Mutations in an antibody Fv modelled against a LysR substrate-binding domain-containing protein

The starting design was an antibody Fv that sat with its CDR-H3 loop along a strand of the target, a LysR substrate-binding domain-containing protein from Rhodobacterales. All structures and outcomes described here were computed predictions, and none came from experiment.

Target sequence, possibly a single domain of the protein: MSVEKVIDISISSNFHEFIPSAILRLQYIFPNIKIEVTAEGLTAFGTLEADVPKFEREVIYQIYREKIFHETLPLRQSLYQMLAL

Starting design: VH: QVQLVQSGAEVKKPGASVKVSCRASGYLFNAHRISWVRQAPGQGLEWMGWIDPDDGDTDYSQKLQGRVTMTTDTSTNTVYMELRTLQSDDTAVYYCARDKAFYYGPLRRYEIDVWGQGTTVTVSS VL: DVVMTQSPLSLPVTLGQPASISCRSSQSLVDDLGETFLNWFQQGPGQSPRRLIYKGSHRASGVPDRFSGSGSGTDFTLKISRVEAEDVGVYYCMQNFQTPYTFGGGTKVEIK

Predicted complex (target, then binder):
Amino acid sequence: MSVEKVIDISISSNFHEFIPSAILRLQYIFPNIKIEVTAEGLTAFGTLEADVPKFEREVIYQIYREKIFHETLPLRQSLYQMLAL
Amino acid sequence: QVQLVQSGAEVKKPGASVKVSCRASGYLFNAHRISWVRQAPGQGLEWMGWIDPDDGDTDYSQKLQGRVTMTTDTSTNTVYMELRTLQSDDTAVYYCARDKAFYYGPLRRYEIDVWGQGTTVTVSS
Amino acid sequence: DVVMTQSPLSLPVTLGQPASISCRSSQSLVDDLGETFLNWFQQGPGQSPRRLIYKGSHRASGVPDRFSGSGSGTDFTLKISRVEAEDVGVYYCMQNFQTPYTFGGGTKVEIK
């Protein structure tokens, strides 16, 4: 299979810190897609021609999910400490 | 490499129409919008509208509403801009420009990043 | 429509000296989530425009670091730290906060 550029996805800089964590999960979901971080967001390579819109939606979802998970972490850690004593 | 290559110069008489083409390469054609911007001789830039190749949706500036039509041909990765009922003050260089999608969380927004070389349209009697 | 006002209209500069261009909008170009919708384009003589700055302060790929954008809300500045001969041309700000996209009137940069 030739390795072709599938898509460039531009992400607002406010979300760039969550891209590496999102990529870890995306690699499990799409194991045959290589994802590279870029200055504007990310670029994906592989064979996804029939599923590009699905892949794009999943990328956006995973990045947003990582932001929400990260922003709720202090509360979750406080709750765990309270329960453990 | 992202490129936008436009059709050649046109000379038209008042009342005629012009159709300018813009062929895109180096990216997924359906992933981004194309905006059209014109520049009268010695003047600034004026946005005309955009077209979304994904669904054919358009937004035209109110000044040009009713005179402009934008279309796409996905088999050739080409956008067309047609301006009808030409007047002398439509003499300008017409640019296509990629209106690149970016994501701000779940929101999809657009920004112009790459311009075509321009097409000179001259309207004279 | 959002009105964009650039100053100065003409900016003669000496090679190697700084230049500063102002752009003011009739309404804020920053949305509720903090994203800025202000762009700077450069147009050399006889050339199509090219993107210099997007989102108020981000330098486009391939743009020299002597170009910088700053500003907030309604008041924006493009700076060239050290003008070179290739920098001659007309500079435009543009808002993409809402349609119609609108441009400033342009600032012509010339070498003295």
């Amino acid at each position: 299979m030739s390795v072709e550029k599938v898509i460039d996805i531009s992400i607002s800089s406010n979300f760039h810190e969550f891209i590496p964590s999102a990529i870890l999960r995306l690699q499990y979901i799409f194991p045959n897609i290589k994802i590279e971080v870029t200055a504007e967001g990310l670029t994906a390579f592989g064979t996804l021609e029939a599923d590009v819109p699905k892949f794009e939606r999943e990328v956006i979802y995973q990045i947003y999910r990582e932001k929400i998970f990260h922003e709720t972490l202090p509360l979750r850690q406080s709750l765990y400490q309270m329960l453990a004593l | 490499q992202v490129q936008l290559v436009q059709s050649g110069a046109e000379v038209k008489k008042p009342g005629a129409s012009v159709k300018v083409s813009c062929r895109a390469s180096g990216y997924l054609f359906n992933a981004h919008r194309i905006s059209w911007v014109r520049q009268a001789p010695g003047q600034g830039l004026e946005w005309m509208g955009w077209i979304d190749p994904d669904d054919g949706d358009t937004d035209y500036s109110q000044k040009l509403q009713g005179r402009v039509t934008m279309t796409t041909d996905t088999s050739t990765n080409t956008v067309y801009m047609e301006l009808r009922t030409l007047q002398s003050d439509d003499t300008a260089v017409y640019y296509c420009a990629r209106d690149k999608a970016f994501y701000y969380g779940p929101l999809r927004r657009y920004e112009i990043d790459v311009w075509g070389q321009g097409t000179t349209v001259t309207v004279s009697s | 429509d959002v009105v964009m006002t650039q100053s100065p209209l003409s900016l003669p500069v000496t090679l190697g000296q700084p230049a500063s261009i102002s752009c003011r909008s009739s309404q804020s170009l920053v949305d509720d989530l903090g994203e800025t919708f202000l762009n700077w384009f450069q147009q050399g003589p006889g050339q199509s425009p090219r993107r210099l700055i997007y989102k108020g302060s981000h330098r486009a790929s391939g743009v020299p670091d002597r170009f910088s954008g700053s500003g907030s809300g309604t008041d924006f500045t493009l700076k060239i730290s050290r003008v070179e001969a290739e920098d001659v041309g007309v500079y435009y700000c543009m808002q993409n906060f809402q349609t119609p996209y609108t441009f400033g009137g342009g600032t012509k940069v010339e070498i003295k």

Residues were numbered sequentially along each chain, without an antibody numbering scheme. At the centre of the interface, heavy-chain Tyr103 formed backbone-to-backbone hydrogen bonds with target Ser10 and Ser12, lay against Ile9, Glu56 and Ile60, and hydrogen-bonded to Glu56. On either side, heavy-chain Phe102 rested on target Ser10, while heavy-chain Tyr104 covered target Ser12, Asn14 and Phe15 and hydrogen-bonded to Asn14. Heavy-chain Pro106 met target Tyr64. Heavy-chain Lys100 and light-chain Arg51 formed salt bridges with target Glu40, and further hydrogen bonds joined heavy-chain Lys100 to target Ser10 and light-chain Glu35 to target Ser12. This design served as the first lead.

1. Mutating heavy-chain Tyr103 to His gave a predicted loss against the starting design. Tyrosine had spanned target Ile9 and Ile60 while bonding to Glu56, whereas the mutant could not be placed reliably on the target. The smaller, more polar histidine may have been unable to fill both roles.

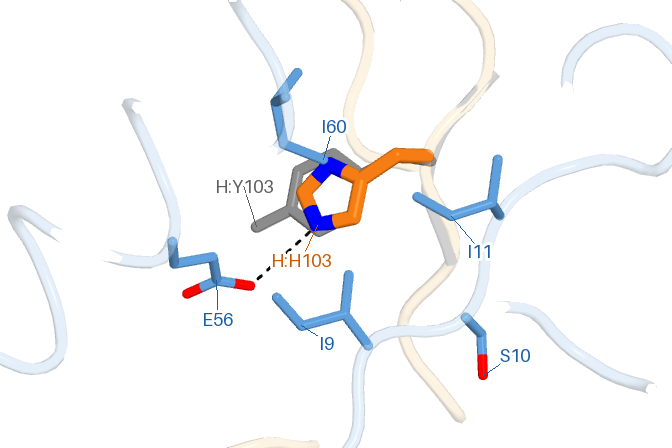
Heavy-chain Tyr103 to His, with the old side chain in gray, the new one in orange, and target residues including Ile9, Glu56 and Ile60 in blue. These views use one predicted model apiece and draw its polar contacts as dashes; the description keeps to bonds found in a majority of the models.

2. Heavy-chain Tyr103 to Ile was expected to hurt. No dependable binding arrangement emerged, so the new contacts were unknown. Isoleucine is hydrophobic but has neither a ring nor a hydroxyl, which suggested that hydrophobicity alone was insufficient beside target Glu56.

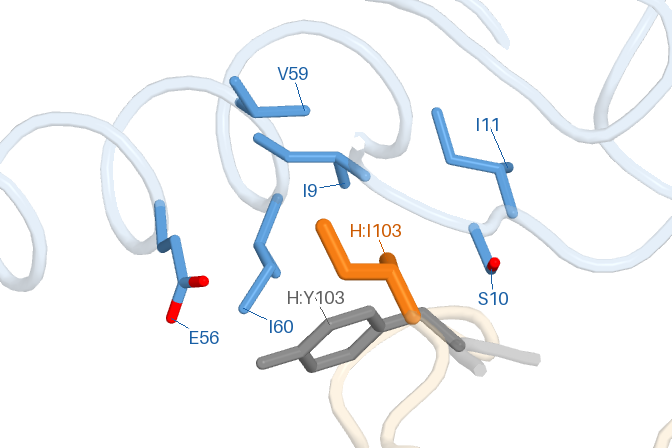
Heavy-chain Tyr103 to Ile, beside target Ile9, Glu56, Val59 and Ile60.

3. Changing heavy-chain Tyr104 to Asp produced a large predicted gain. Aspartate gave up the tyrosine's packing and its hydrogen bond to target Asn14, and only grazed Ser12 and Phe15. Elsewhere, however, heavy-chain Arg108 formed a salt bridge with target Glu56, and light-chain Leu33 made a backbone hydrogen bond to target Asn14. A short acidic side chain may have let the surrounding loops settle more favorably. This mutant became the current lead.

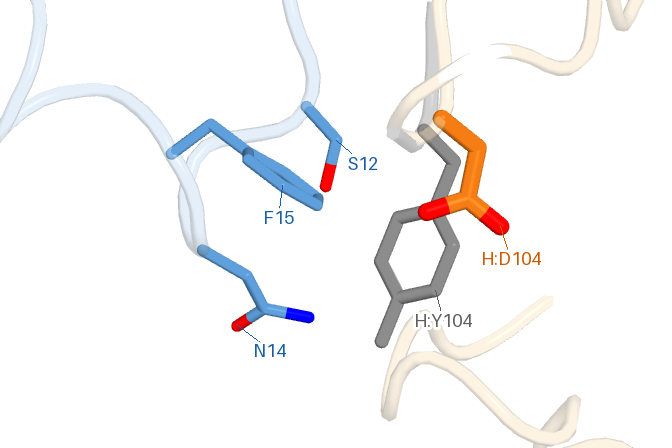
Heavy-chain Tyr104 to Asp, with target Ser12, Asn14 and Phe15.

4. Four heavy-chain mutations, Lys100 to Ile, Ala101 to Thr, Phe102 to Leu and Gly105 to Tyr, together brought a large predicted loss. The mutant's placement was uncertain. Isoleucine could not reproduce the lysine's salt bridge to target Glu40, leucine removed the ring over Ser10, and tyrosine added bulk where glycine had skimmed Phe15, Ile60 and Tyr64. No single mutation could be assigned the blame.

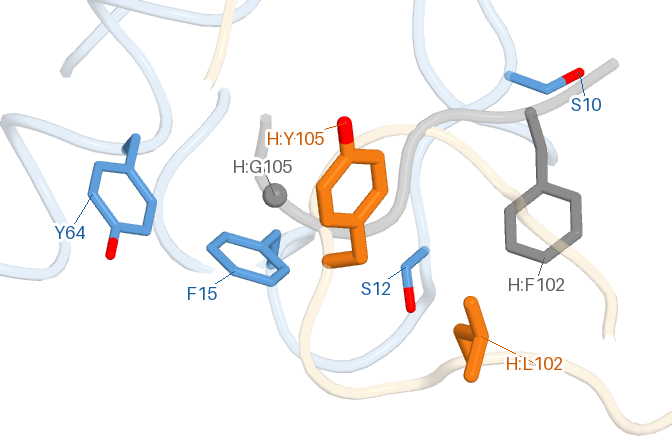
Heavy-chain Gly105 to Tyr and Phe102 to Leu, near target Ser10, Ser12, Phe15 and Tyr64.

5. Light-chain Glu35 to Lys, in CDR-L1, was expected to hurt considerably. Lysine still hydrogen-bonded to target Ser12, but the links from heavy-chain Arg108 to target Glu56 and from light-chain Leu33 to target Asn14 disappeared. Reversing the charge appeared to disturb the wider interface even though the local bond survived.

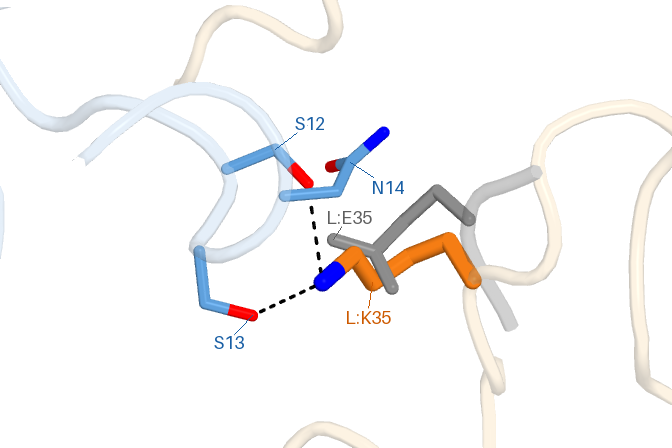
Light-chain Glu35 to Lys, alongside target Ser12, Ser13 and Asn14.

6. With heavy-chain Gly105 to Ser, the result was a large predicted loss. Glycine had made only glancing contact with target Phe15, Ile60 and Tyr64, and the mutant yielded no trustworthy complex. The loop may have relied on glycine's backbone freedom, or a hydroxyl may have suited this hydrophobic patch poorly.

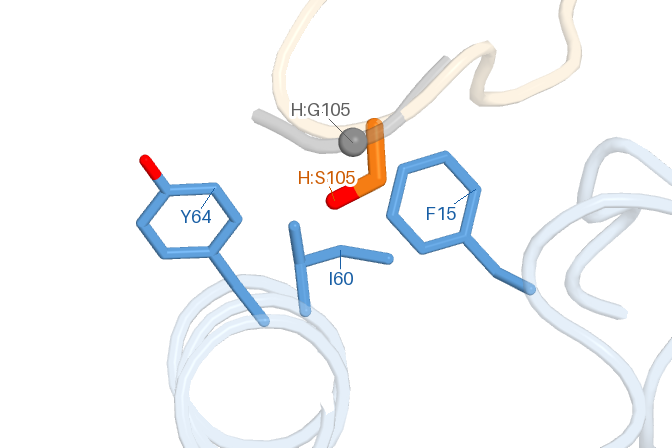
Heavy-chain Gly105 to Ser, with target Phe15, Ile60 and Tyr64.

7. Heavy-chain Tyr103 to Val led to a steep predicted loss. Valine preserved the backbone bonds to target Ser10 and Ser12 and lay against Ile11 and Ile60, but lost the packing with Ile9 and the hydrogen bond to Glu56. Backbone pairing was apparently not enough without the tyrosine's reach.

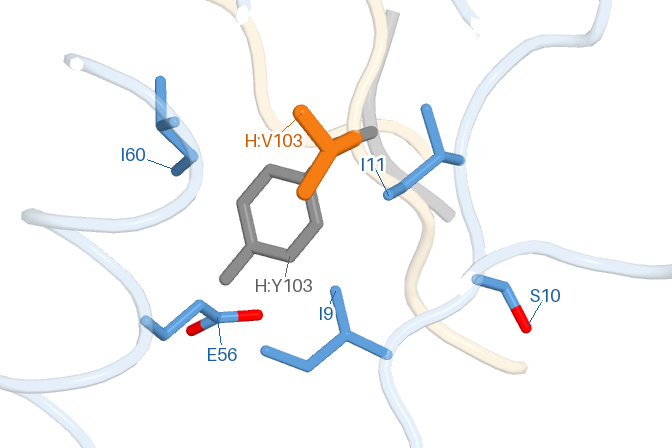
Heavy-chain Tyr103 to Val, among target Ile9, Ile11, Glu56 and Ile60.

8. The next mutant combined heavy-chain Asp104 to Glu, Pro106 to Phe and Glu111 to Thr with light-chain Leu33 to Asp, and was expected to hurt substantially. The new phenylalanine extended the proline's contact with target Tyr64 to Ile60 and Tyr61, and the glutamate pressed against Ser12. Light-chain Arg51 and Tyr54 engaged target Glu40, light-chain Asp33 kept the backbone bond to target Asn14, and heavy-chain position 111 still made no lasting contact. However, heavy-chain Arg108 lost its salt bridge to target Glu56. Broader contact thus did not ensure improvement, although the cause could not be isolated.

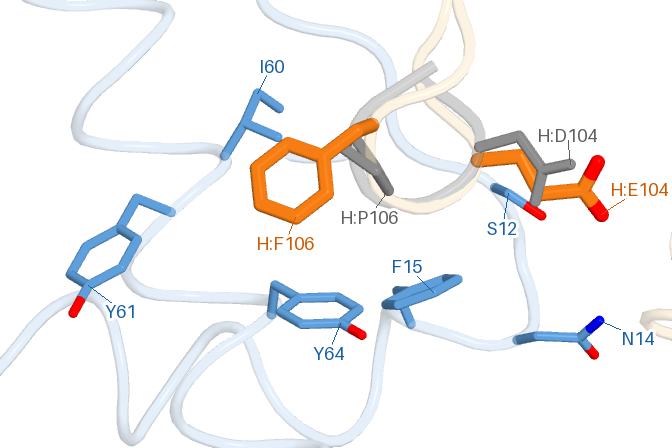
Heavy-chain Pro106 to Phe and Asp104 to Glu, near target Ser12, Ile60, Tyr61 and Tyr64.

9. Heavy-chain Lys100 to Arg and Tyr103 to Leu, made together with light-chain Leu33 to Tyr and Gly34 to Arg, gave a large predicted loss. The original residues had reached the target's strand, Asn14, Glu40 and Glu56, but the mutant's position was too uncertain for comparison. Removal of the tyrosine was a plausible contributor, given the earlier single mutations.

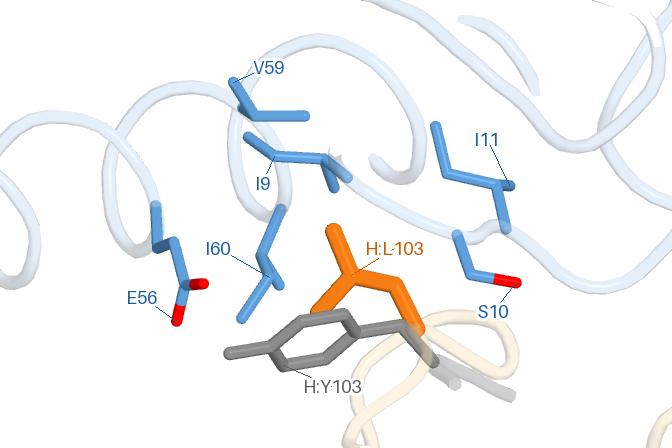
Heavy-chain Tyr103 to Leu, beside target Ile9, Ile11, Glu56 and Ile60.

10. Changing heavy-chain Asp104 to Thr was expected to hurt badly. Like aspartate, threonine only brushed target Ser12 and Phe15, yet the salt bridge between heavy-chain Arg108 and target Glu56 was lost. The benefit of aspartate therefore seemed to involve its charge or shape as well as its small size.

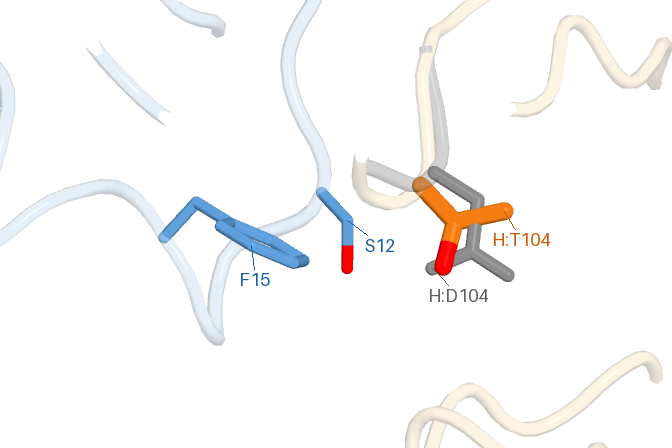
Heavy-chain Asp104 to Thr, with target Ser12 and Phe15.

11. Light-chain Leu33 to Phe yielded a predicted gain. The backbone hydrogen bond to target Asn14 remained, and the new ring settled against Phe15 and Tyr64. This aromatic packing probably outweighed the loss of the hydrogen bond from heavy-chain Lys100 to target Ser10. The mutation joined heavy-chain Asp104 in the current lead.

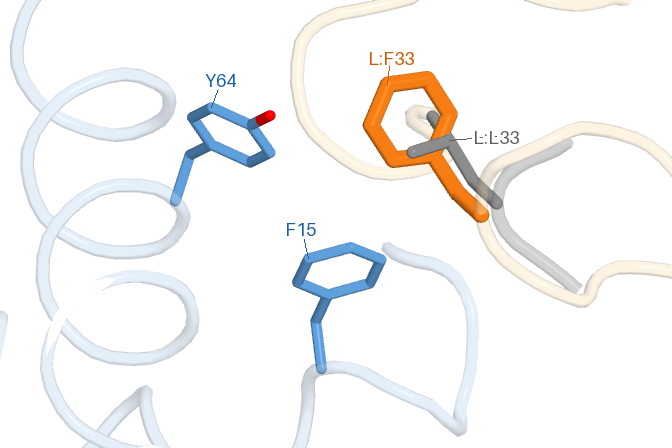
Light-chain Leu33 to Phe, alongside target Phe15 and Tyr64.

12. The combination of heavy-chain Leu28 to Ile, Ala31 to Arg and Ala101 to Thr with light-chain Thr36 to Ile was expected to help. Where alanine had made no stable contact, heavy-chain Arg31 in CDR-H1 lay along target Ile7 and formed a salt bridge with Glu56. Heavy-chain Asp104 also gained a hydrogen bond to target Ser12. Heavy-chain Ile28 and Thr101 merely grazed target Val6 and Ser10, respectively, and light-chain Ile36 had no persistent target partner. Arginine was the likeliest contributor but was never tested alone. All four mutations were carried into the current lead.

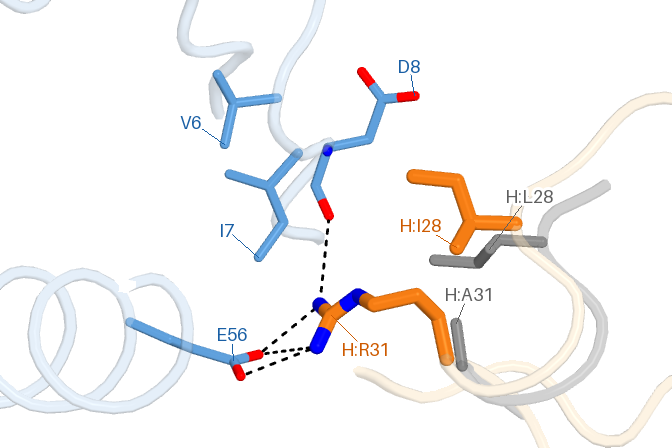
Heavy-chain Ala31 to Arg and Leu28 to Ile, near target Val6, Ile7, Asp8 and Glu56.

13. For heavy-chain Asp104 to Pro, the predicted loss was large. Aspartate's packing and hydrogen bond with target Ser12 gave way to faint contact with Ser12 and Phe15. Proline lacks a polar side chain and restricts the backbone, and either property could have mattered.

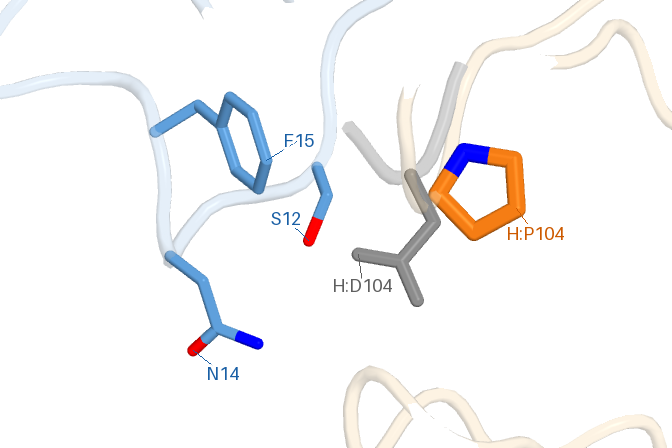
Heavy-chain Asp104 to Pro, beside target Ser12, Asn14 and Phe15.

14. Heavy-chain Thr101 to Lys and Gly105 to Ala, with light-chain Phe33 to Leu and Glu35 to Asp, resulted in a predicted loss. The lysine formed a salt bridge with target Glu56, the alanine rested on Phe15 and Tyr64, and other heavy-chain residues added packing with target Ile7, Ile11 and Ser12. Both mutated light-chain positions, however, lost steady contact with the target. The heavy-chain additions seemed not to compensate, though individual effects could not be separated.

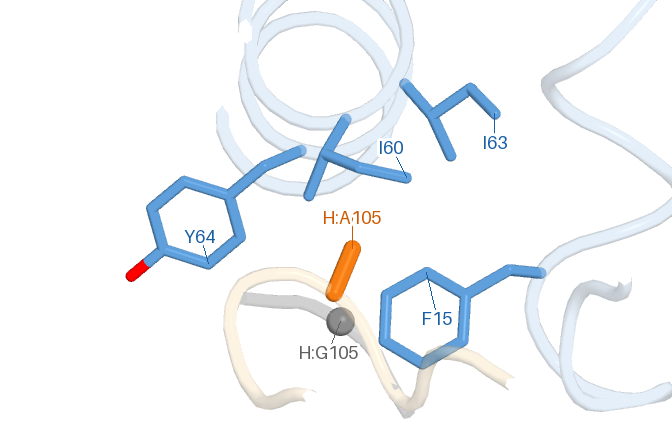
Heavy-chain Gly105 to Ala, with target Phe15, Ile60, Ile63 and Tyr64.

15. Made on its own, heavy-chain Tyr103 to Leu was expected to hurt greatly. Leucine retained the backbone pairing and nestled among target Ile9, Ile11 and Ile60, but no longer engaged Glu56. Heavy-chain Arg31 also lost its packing against target Ile7. New contacts at target Ser12 and Ser13 apparently offered too little in return, again pointing to the value of the tyrosine's ring and hydroxyl.

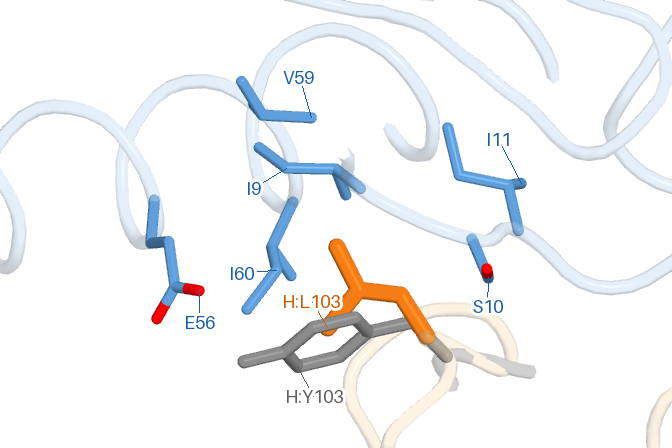
Heavy-chain Tyr103 to Leu, among target Ile9, Ile11, Glu56, Val59 and Ile60.

16. Mutating heavy-chain Phe102 to His caused a large predicted loss. Histidine still rested on target Ser10, so the local contact did not explain the result. Elsewhere, heavy-chain Arg31 and light-chain Phe33 lost their packing with target Ile7 and Phe15, respectively, and heavy-chain Asp104 lost its hydrogen bond to target Ser12. The nonpolar ring may have helped position the surrounding loops.

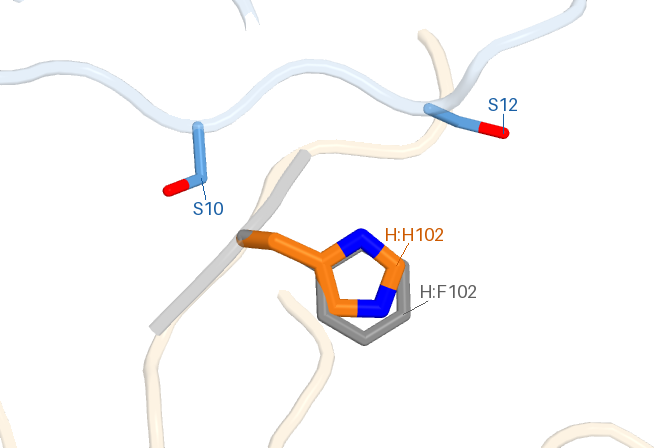
Heavy-chain Phe102 to His, alongside target Ser10 and Ser12.

The best design overall was mutant 12, which had a confidently modelled interface and a large predicted gain over the start. It carried heavy-chain Leu28 to Ile, Ala31 to Arg, Ala101 to Thr and Tyr104 to Asp, together with light-chain Leu33 to Phe and Thr36 to Ile.

Final design: VH: QVQLVQSGAEVKKPGASVKVSCRASGYIFNRHRISWVRQAPGQGLEWMGWIDPDDGDTDYSQKLQGRVTMTTDTSTNTVYMELRTLQSDDTAVYYCARDKTFYDGPLRRYEIDVWGQGTTVTVSS VL: DVVMTQSPLSLPVTLGQPASISCRSSQSLVDDFGEIFLNWFQQGPGQSPRRLIYKGSHRASGVPDRFSGSGSGTDFTLKISRVEAEDVGVYYCMQNFQTPYTFGGGTKVEIK

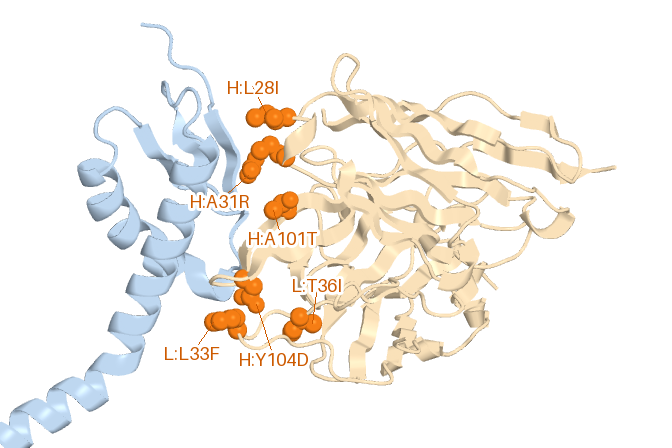
The whole final complex, with the target in pale blue, the binder in pale orange, and side chains that differ from the start as orange spheres.

For this target, the predictions favored a CDR-H3 backbone paired with target Ser10 and Ser12, with a tyrosine at heavy-chain 103 spanning target Ile9, Ile60 and Glu56. Around it on the heavy chain, they preferred a nonpolar ring at 102, the short acidic aspartate at 104 and glycine at 105. Heavy-chain Lys100 and Pro106 supplied contacts with target Glu40 and Tyr64, although neither was varied alone. On the light chain, the predictions favored an aromatic residue at 33 against target Phe15 and Tyr64, backbone bonds from 33 and 34 to target Asn14, and glutamate at 35 beside target Ser12. A long basic residue at heavy-chain 31, reaching target Glu56, was a probable further benefit. The changes to avoid, on these predictions, were histidine or aliphatic residues at heavy-chain 103, histidine at 102, tyrosine, threonine or proline at 104, serine at 105, and charge reversal at light-chain 35.